Engineer: The target is a putative Se/S carrier protein-like domain-containing protein from Bacillota: MGRVYLVFRSTHETLKAESVLAVAGLPCKVVVKPASIRLDCGLAVRTDPGQQDTALAALRQAGLEPRGVFNL

The starting binder is an antibody Fv: VH: QVQLVQSGAEVKKPGSSVKVSCKASGGTFSLYLIHWVRQAPGQGLEWMGGILPIEGETDYNQRFKGRVTITADESTSTAYMELSSLRSEDTAVYYCARHDLNLRGGWLFVYWGQGTLVTVSS VL: DIVMTQTPLSLSVTPGQPASISCRSSQSLLQGIIVTFLHWYLQKPGQSPQLLIYFASRRASGVPDRFSGSGSGTDFTLKISRVEAEDVGVYYCMQSRDFPLTFGQGTKLEIK

Predicted complex (target, then binder):
Amino acid sequence: MGRVYLVFRSTHETLKAESVLAVAGLPCKVVVKPASIRLDCGLAVRTDPGQQDTALAALRQAGLEPRGVFNL
Amino acid sequence: QVQLVQSGAEVKKPGSSVKVSCKASGGTFSLYLIHWVRQAPGQGLEWMGGILPIEGETDYNQRFKGRVTITADESTSTAYMELSSLRSEDTAVYYCARHDLNLRGGWLFVYWGQGTLVTVSS
Amino acid sequence: DIVMTQTPLSLSVTPGQPASISCRSSQSLLQGIIVTFLHWYLQKPGQSPQLLIYFASRRASGVPDRFSGSGSGTDFTLKISRVEAEDVGVYYCMQSRDFPLTFGQGTKLEIK
Repeated sequence: MGRVYLVFRSTHETLKAESVLAVAGLPCKVVVKPASIRLDCGLAVRTDPGQQDTALAALRQAGLEPRGVFNL
Repeated sequence: QVQLVQSGAEVKKPGSSVKVSCKASGGTFSLYLIHWVRQAPGQGLEWMGGILPIEGETDYNQRFKGRVTITADESTSTAYMELSSLRSEDTAVYYCARHDLNLRGGWLFVYWGQGTLVTVSS
Repeated sequence: DIVMTQTPLSLSVTPGQPASISCRSSQSLLQGIIVTFLHWYLQKPGQSPQLLIYFASRRASGVPDRFSGSGSGTDFTLKISRVEAEDVGVYYCMQSRDFPLTFGQGTKLEIK
């Protein structure tokens, strides 16, 4: 089963996003960004594919749009 | 268990620099944000900046205007804060602090170093 | 910068009595409608600060349940239901919504 990686513009945004998802009760973890993802922040928020749309909705509601969403 | 151990007290002259070290033990150093917070005698807490060691990504409080340089050495699990062009008002205790990314979901200063007194006097 | 303002700056409390400390931010600390980026620290005499409350109302590990936090938006309160001798020190609120991270001025709690 693959993983979803949410990549943000900065470490600050990544930590805010993790906090939003945690408070919303959505499983996630801050991880080192997979090397195959070629964006400039070194961290990503990892979540499950089945919860991708819910996670993105919570983030949008919080004004935290990821720079990229990667299914790996 | 996480510990942050800082270098010892320093006495400096105005115009010089100081470099304070913060050695982390326990956990994965490169994945944790290390922040620096200072406290002038009898005063409150002031955030100076932070670093993510794996990428060397830094954020600084603009009121220090490039006088602060924060670095990290993954091989020794040590973060450094260098403050240049020292003034008497830079006399303070300097703390390093670390987030607990896995337990509390955010930028929580859960682990603090013991503090390093830097005295700037002529 | 988000300015954090604490009141009172000092209070003196008889052991066993409640205490209440207010913190006001110059901007809302609520991210969207979900997370409030407001935290409370205690600095006991001669010690480094320690986390008490995060996200306005959640107690950090090992913090007694006589400590509680409340509020949202720009107005926040830390309450101690029954003050004990080990509660003396300076209490700081801190916001982590925006850089720079900023603290309130501190509230010194003393025992009468």

How does it sit?

Analyst: All structures and outcomes here are computed predictions about the interface, not measurements. H: and L: mark the binder's heavy and light chains, target residues have no prefix, and numbering is sequential along each chain.

The heavy-chain loops cover the helix bearing Thr11, His12 and Leu15 and reach strand residues Val32 and Leu43. The light chain follows that helix past Lys16 to Val23, and its CDR-L1 loop also meets a helix carrying Ala58, Gln61 and Ala62.

Engineer: L:Gln31 hydrogen-bonds to Lys16 and the Ala62 backbone. Rate L:Gln31→Leu as positive, negative or null for affinity.

Analyst: Null, by prediction, so the starting design stays. Leucine rests against Lys16, Ala62 and Leu64, while L:Ile34 loses Ala58. Nonpolar contact may roughly repay the lost hydrogen bonds.

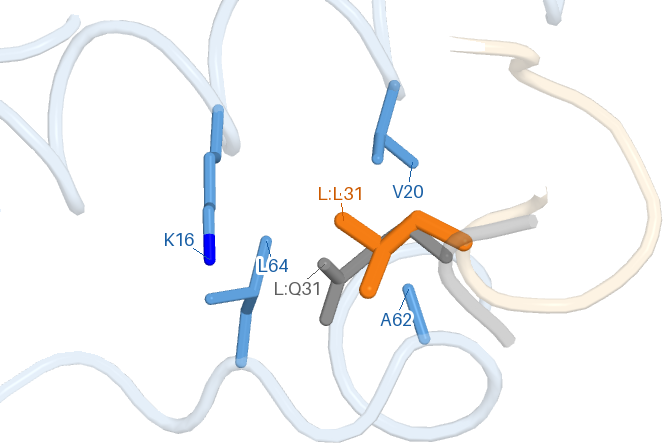
L:Gln31→Leu, with the old side chain gray, the new one orange, and target Lys16, Val20, Ala62 and Leu64 blue. These views use one predicted model apiece and draw its polar contacts as dashes; the description keeps to bonds found in a majority of the models.

Engineer: H:Glu55, in CDR-H2, lies against Gly42. Does H:Glu55→Asn outperform the starting design?

Analyst: No, they are predicted to perform alike, and glutamate stays. Asparagine makes no lasting contact, suggesting that touching Gly42 is worth little.

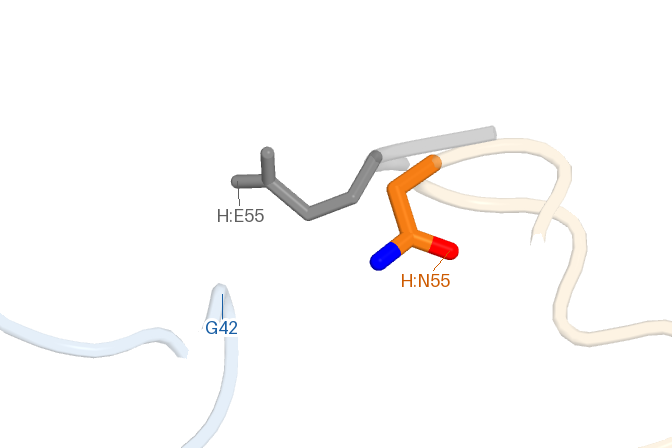
H:Glu55→Asn beside target Gly42.

Engineer: Besides L:Gln31 at Lys16 and Ala62, there is CDR-L3, where the L:Arg97 backbone bonds to Lys16 and L:Phe99 touches His12. Would I regret ordering L:Gln31→Leu/L:Arg97→Leu/L:Phe99→Leu?

Analyst: No, predicted binding improves, making this the best design so far. L:Leu31 meets Lys16 and Ala62, L:Leu99 keeps the His12 contact, and both the L:Leu97 backbone and H:Trp107 gain hydrogen bonds to His12. L:Ile34 loses Val20. Removing a positive charge near Lys16 may help, but no single mutation can take the credit.

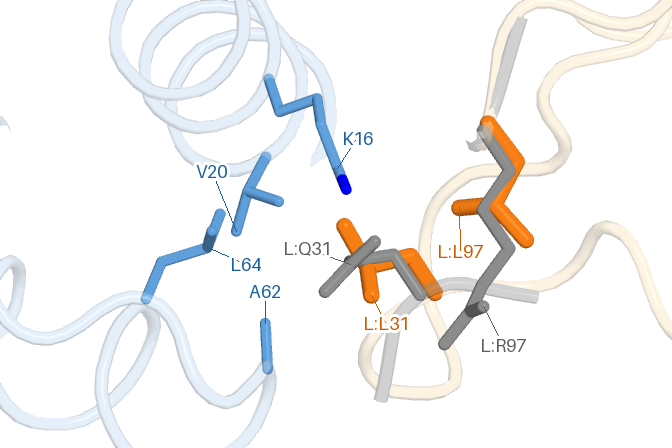
L:Gln31→Leu/L:Arg97→Leu with target Lys16, Val20, Ala62 and Leu64.

Engineer: H:Arg104, in CDR-H3, grazes Glu18. Is this new binder improved by H:Arg104→Asp?

Analyst: It appears not; predicted binding is unchanged, so arginine stays. Aspartate only brushes Ala22, while H:Leu101 gains Val30 and H:Glu57 loses its packing against Thr11. Neither side chain seems engaged enough for charge to matter.

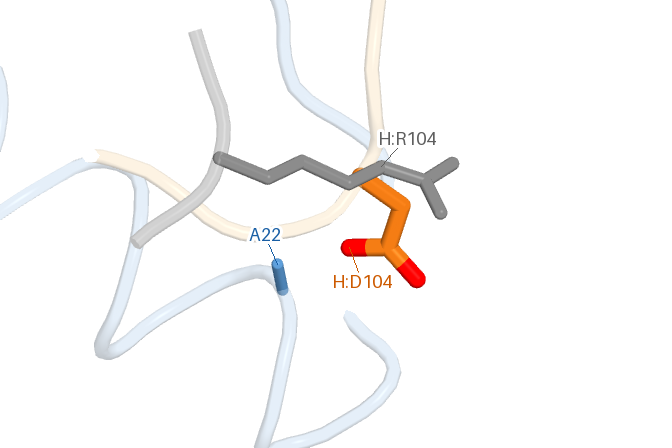
H:Arg104→Asp near target Ala22, with the old binder overlaid on the new pose.

Engineer: H:Glu55 touches Gly42, L:Gly32 skims Gln61 and Ala62, and L:Val35 sits against Val20 and Val23. How would you rate H:Glu55→Met/L:Gly32→Met/L:Val35→Tyr?

Analyst: Strongly negative for predicted affinity, so all are dropped. The binder cannot be placed reliably, leaving no contacts to interpret. Larger side chains might crowd CDR-L1 against the helices, but the cause is not isolated.

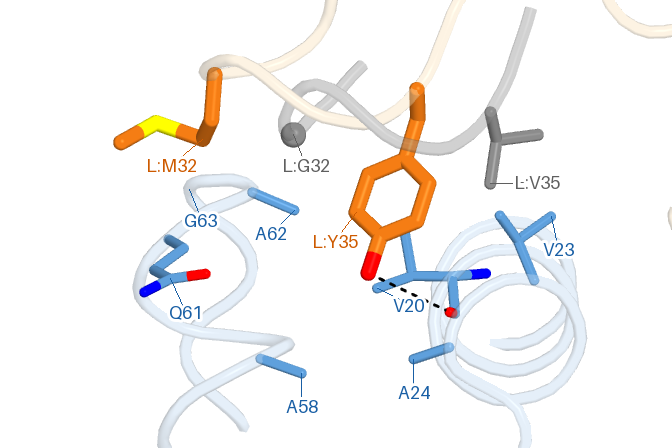
L:Val35→Tyr/L:Gly32→Met with target Val20, Val23, Ala24, Ala58, Gln61, Ala62 and Gly63.

Engineer: H:Gly105 lightly touches Glu18 and Ser19. Does H:Gly105→Ser outperform the best design so far?

Analyst: No, their modelled binding is alike, and glycine stays. Serine makes the same faint contacts. H:Arg104 gains a salt bridge to Glu18 and contact with Cys28, perhaps offset by H:Trp107 losing its His12 bond and H:Glu57 its Thr11 packing.

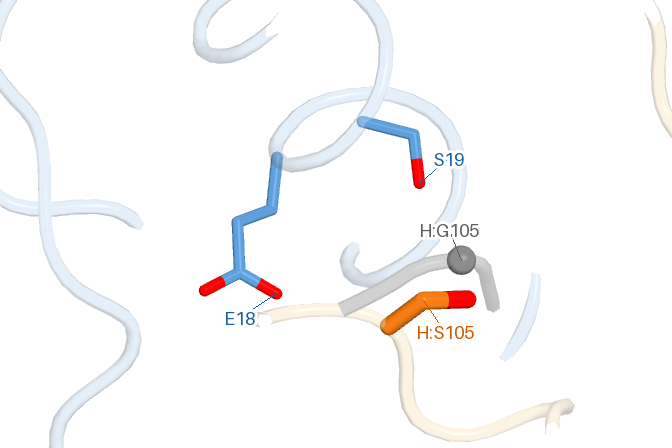
H:Gly105→Ser beside target Glu18 and Ser19.

Engineer: L:Asp98 is just within reach of His12 and Lys16. Is L:Asp98→Thr something I'd regret ordering?

Analyst: Not really; expected binding is unchanged, though it is not kept. Threonine grazes His12, which now hydrogen-bonds to the L:Ser96 backbone instead of H:Trp107 and L:Leu97. That looks like an even exchange.

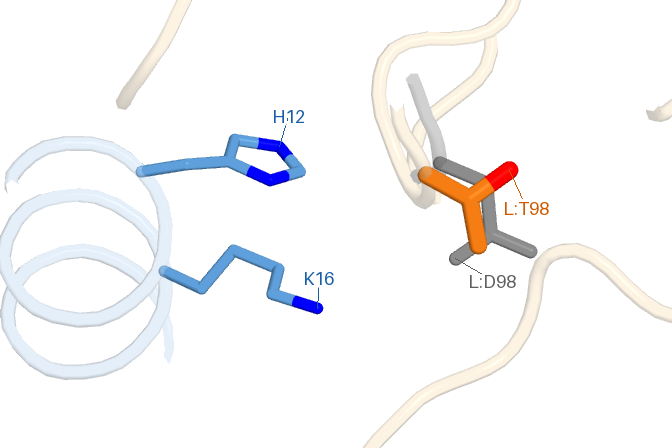
L:Asp98→Thr with target His12 and Lys16.

Engineer: L:Leu99 rests on His12. Is the binder improved by going back, with L:Leu99→Phe?

Analyst: It appears not; the prediction hardly moves, and leucine stays. Phenylalanine also covers His12. Elsewhere, H:Gly105 bonds to Glu18, L:Arg58 reaches Val23 and H:Glu57 loses its Thr11 packing. Either hydrophobic residue seems adequate, so the earlier gain probably does not depend on this leucine.

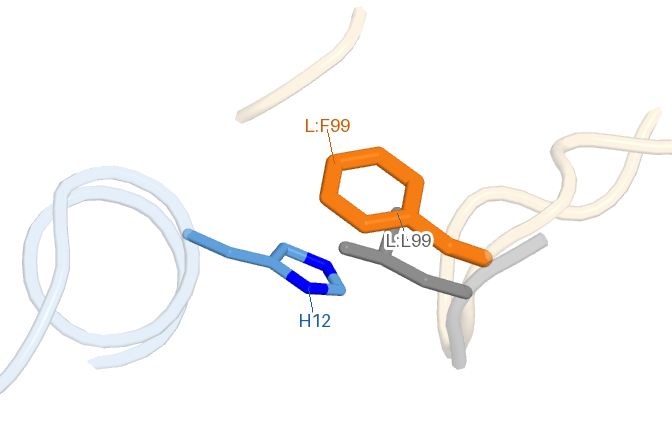
L:Leu99→Phe beside target His12.

Engineer: H:Leu31, in CDR-H1, contacts Val32. Positive, negative or null for H:Leu31→Phe?

Analyst: Null, most likely, for computed affinity, so leucine remains. The ring also contacts Val32, and H:Glu57 again loses its Thr11 packing. The strand apparently accepts extra bulk without rewarding it.

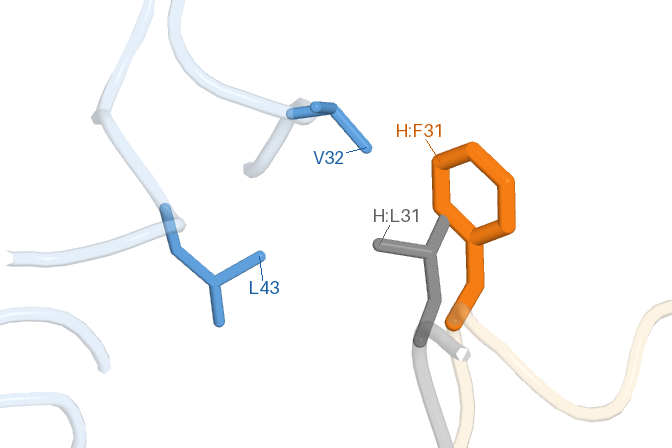
H:Leu31→Phe with target Val32 and Leu43.

Engineer: L:Gly32 only skims Gln61 and Ala62. Does L:Gly32→Asp outperform the best design so far?

Analyst: No, it is predicted to underperform and is dropped. Aspartate presses against both residues, but L:Ile33 loses Gln61, and heavy-chain contacts shift. A carboxylate here may shed water without finding a positive partner, or the loop may need glycine's flexibility.

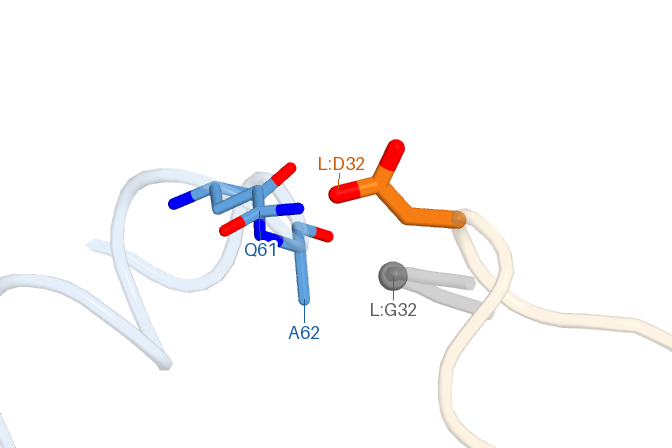
L:Gly32→Asp beside target Gln61 and Ala62.

Engineer: The L:Leu97 backbone hydrogen-bonds to His12 and Lys16. Would I regret L:Leu97→Val?

Analyst: Not really; predicted binding is about the same, and leucine stays. Valine keeps the Lys16 bond while L:Ser96 takes over at His12. These are backbone interactions, which may explain why a smaller side chain serves equally well.

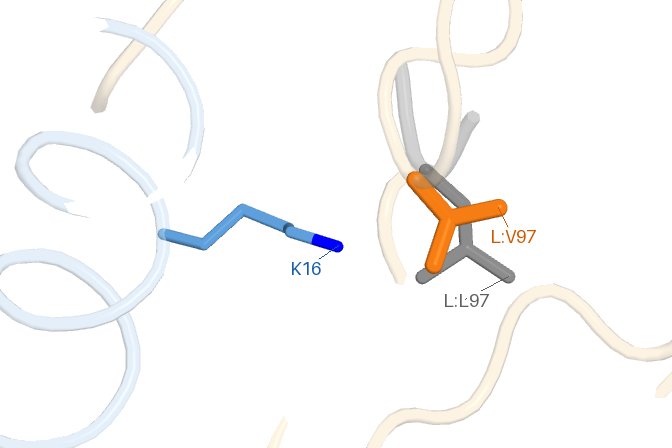
L:Leu97→Val beside target Lys16.

Engineer: H:Glu55 still lies against Gly42. Is the current binder improved by H:Glu55→Asn?

Analyst: It appears so in the predictions, and this becomes the best design so far. Asparagine brushes Asp40, Cys41 and Gly42. Removing negative charge near Asp40 could help, yet the same mutation is neutral in the starting design. Its value seems to depend on the light-chain changes, in a way the contacts do not explain.

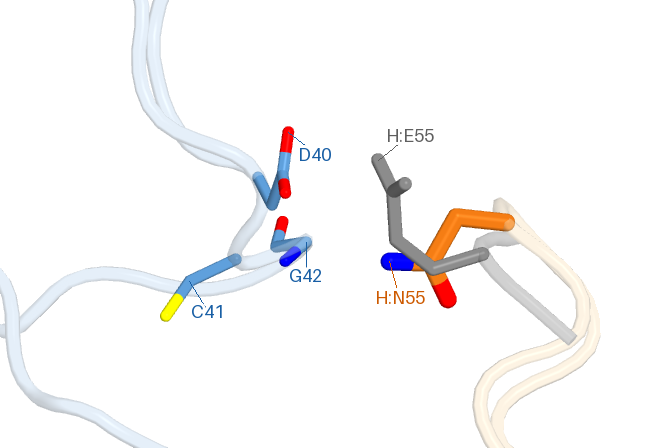
H:Glu55→Asn with target Asp40, Cys41 and Gly42.

Engineer: H:Trp107, in CDR-H3, hydrogen-bonds to His12 and lies against it and Leu15. Rate H:Trp107→Ser.

Analyst: Strongly positive for predicted affinity, and it is carried forward. Serine has no persistent target contact, so the gain has no direct explanation. Perhaps the bulky indole keeps the surrounding loops from settling, at a cost greater than its contacts repay.

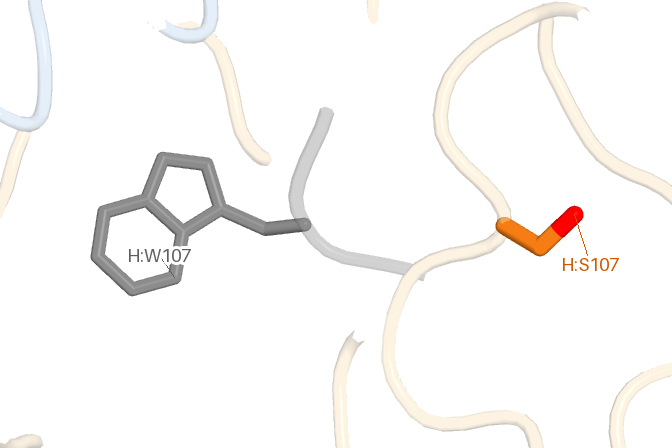
H:Trp107→Ser, with the old binder overlaid on the new pose and no target residue close enough to draw.

Engineer: L:Leu31 now nestles against Lys16, Ala62 and Leu64. Does L:Leu31→Glu outperform the best design so far?

Analyst: No, its predicted binding is far worse, so leucine stays. Glutamate keeps Ala62 and forms a salt bridge with Lys16, but L:Asp98 loses its own bridge to that lysine. The Leu64 contact goes, as does heavy-chain packing at Leu15 and Val31, although H:Arg104 gains a bridge to Glu18. Placing charge in a largely nonpolar patch probably costs more than the pairing returns.

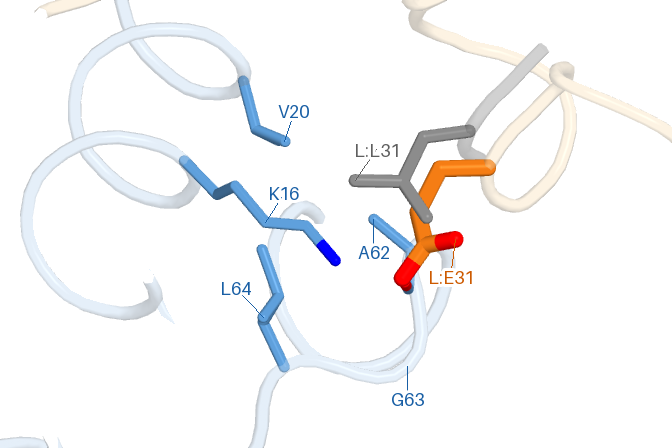
L:Leu31→Glu with target Lys16, Val20, Ala62, Gly63 and Leu64.

Engineer: On the heavy chain, H:Leu31 now touches Val30 and Val31. Would I regret ordering H:Leu31→Gly?

Analyst: Probably; modelled binding gets worse, and it is not kept. Glycine has no stable hold on the target, and H:Leu101 loses Leu15. Since phenylalanine is tolerated in an earlier design, the position seems to need hydrophobic bulk more than an exact shape.

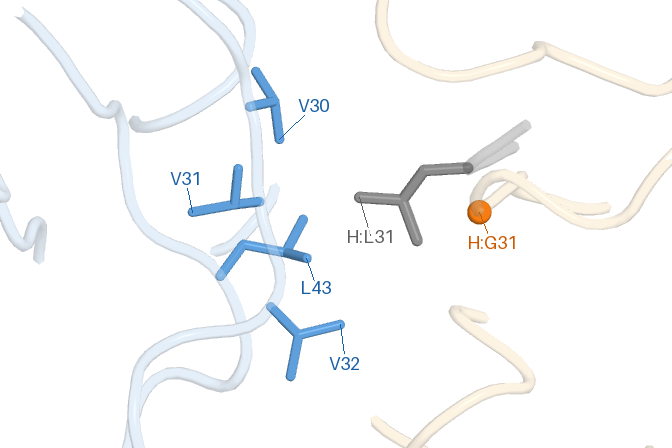
H:Leu31→Gly with target Val30, Val31, Val32 and Leu43.

Engineer: L:Ile33 leans on Gln61. Is the binder improved by L:Ile33→Asn?

Analyst: It appears so; predicted binding improves, giving a new best design so far. Asparagine only grazes Gln61, but the L:Gly32 backbone now hydrogen-bonds to that residue, and L:Ile34 gains Val20 and Ala58. L:Leu31 loses Lys16. The benefit plausibly comes from the neighbors seating better.

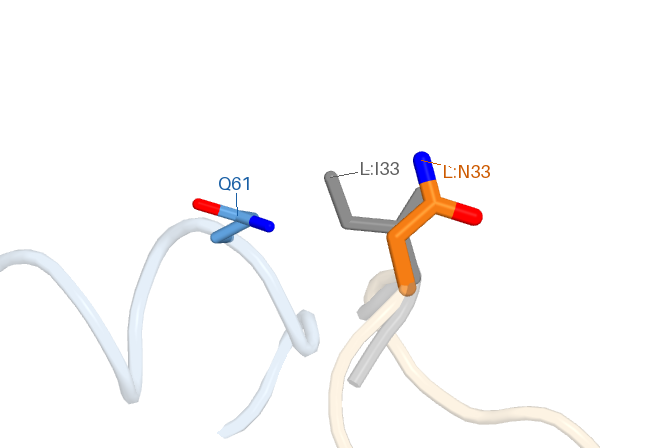
L:Ile33→Asn beside target Gln61.

Engineer: H:Arg104 now touches Ala22 and bonds to the Leu26 backbone, L:Leu31 contacts Ala62 and Leu64, and L:Gly32 bonds to Gln61. Rate H:Arg104→Ser/L:Leu31→Glu/L:Gly32→Ser.

Analyst: Strongly negative, by prediction, and none is kept. H:Ser104 merely brushes Glu18, L:Glu31 retains only Ala62, and L:Ser32 meets Gln61 and Ala62 without the backbone bond. L:Ile34 loses Ala58. Glutamate is a likely contributor, given its effect alone, but the others may share the blame.

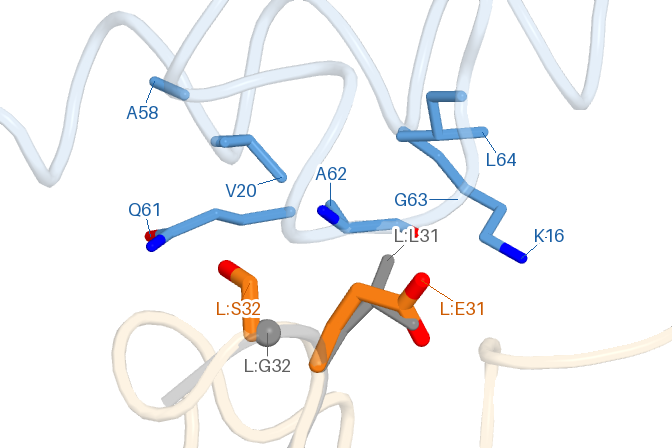
L:Leu31→Glu/L:Gly32→Ser with target Lys16, Val20, Ala58, Gln61, Ala62, Gly63 and Leu64.

Engineer: With L:Leu31 still against Ala62 and Leu64, does L:Leu31→Asp outperform the best design so far?

Analyst: No, it is predicted to underperform badly, and leucine stays. Aspartate keeps Ala62 and pairs with Lys16 but loses Leu64. Both acids fare poorly, whereas glutamine matches leucine in the starting design, so negative charge seems a likelier problem than polarity.

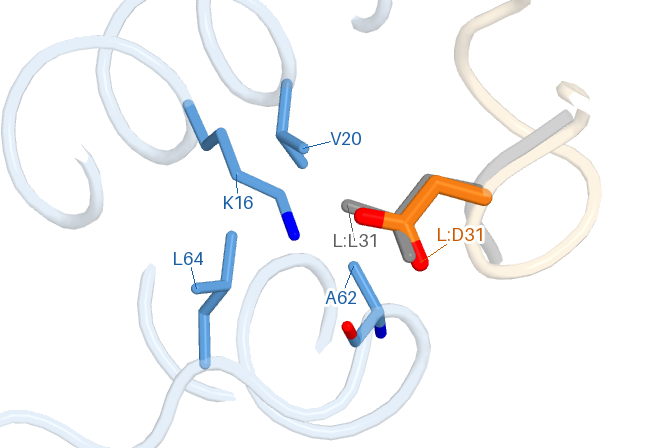
L:Leu31→Asp with target Lys16, Val20, Ala62 and Leu64.

Engineer: Which design comes out best overall?

Analyst: The one carrying H:Glu55→Asn/H:Trp107→Ser/L:Gln31→Leu/L:Ile33→Asn/L:Arg97→Leu/L:Phe99→Leu. It is predicted to bind far better than the start, with a confidently modelled interface. Its sequence is: VH: QVQLVQSGAEVKKPGSSVKVSCKASGGTFSLYLIHWVRQAPGQGLEWMGGILPINGETDYNQRFKGRVTITADESTSTAYMELSSLRSEDTAVYYCARHDLNLRGGSLFVYWGQGTLVTVSS VL: DIVMTQTPLSLSVTPGQPASISCRSSQSLLLGNIVTFLHWYLQKPGQSPQLLIYFASRRASGVPDRFSGSGSGTDFTLKISRVEAEDVGVYYCMQSLDLPLTFGQGTKLEIK

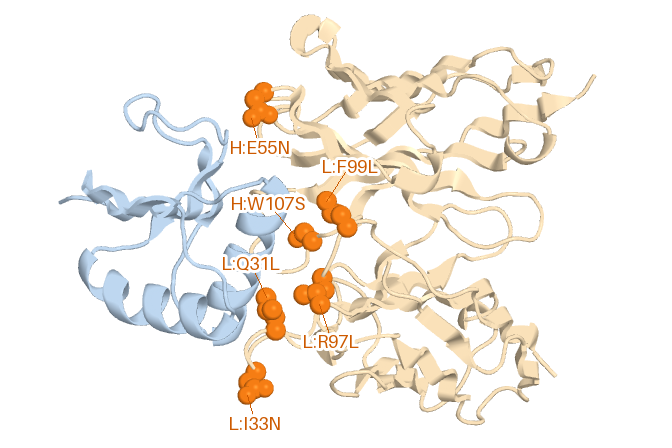
The whole final complex, with the target pale blue, the binder pale orange and side chains that differ from the start as orange spheres.

Engineer: What does this target want from a binder?

Analyst: The predictions favor hydrophobic coverage of its helices and nearby strands. On the light chain, L:Leu31 covers Ala62 and Leu64, L:Ile34 and L:Val35 cover Val20 and Val23, and L:Phe37 and L:Phe55 meet Ser19. On the heavy chain, H:Leu101 meets Leu15 and Val30, while H:Leu52 and H:Ile54 reach Leu43 and Val32. Leucine or phenylalanine serves at H:31 and L:99, and leucine or valine at L:97.

Polar contacts include H:Glu57 with Thr11 and L:Asp98 with Lys16. Others use the binder's backbone: H:Gly105 with Glu18, L:Leu97 with His12 and Lys16, and L:Gly32 with Gln61.

The predictions also favor serine over tryptophan at H:107, asparagine at L:33 and, with the altered light chain, asparagine at H:55, although these hardly touch the target. They disfavor stripping the side chain from H:31, placing aspartate at L:32 and, less certainly, adding bulk at L:32 and L:35. Above all, they argue against an acid at L:31, even one that forms a salt bridge with Lys16.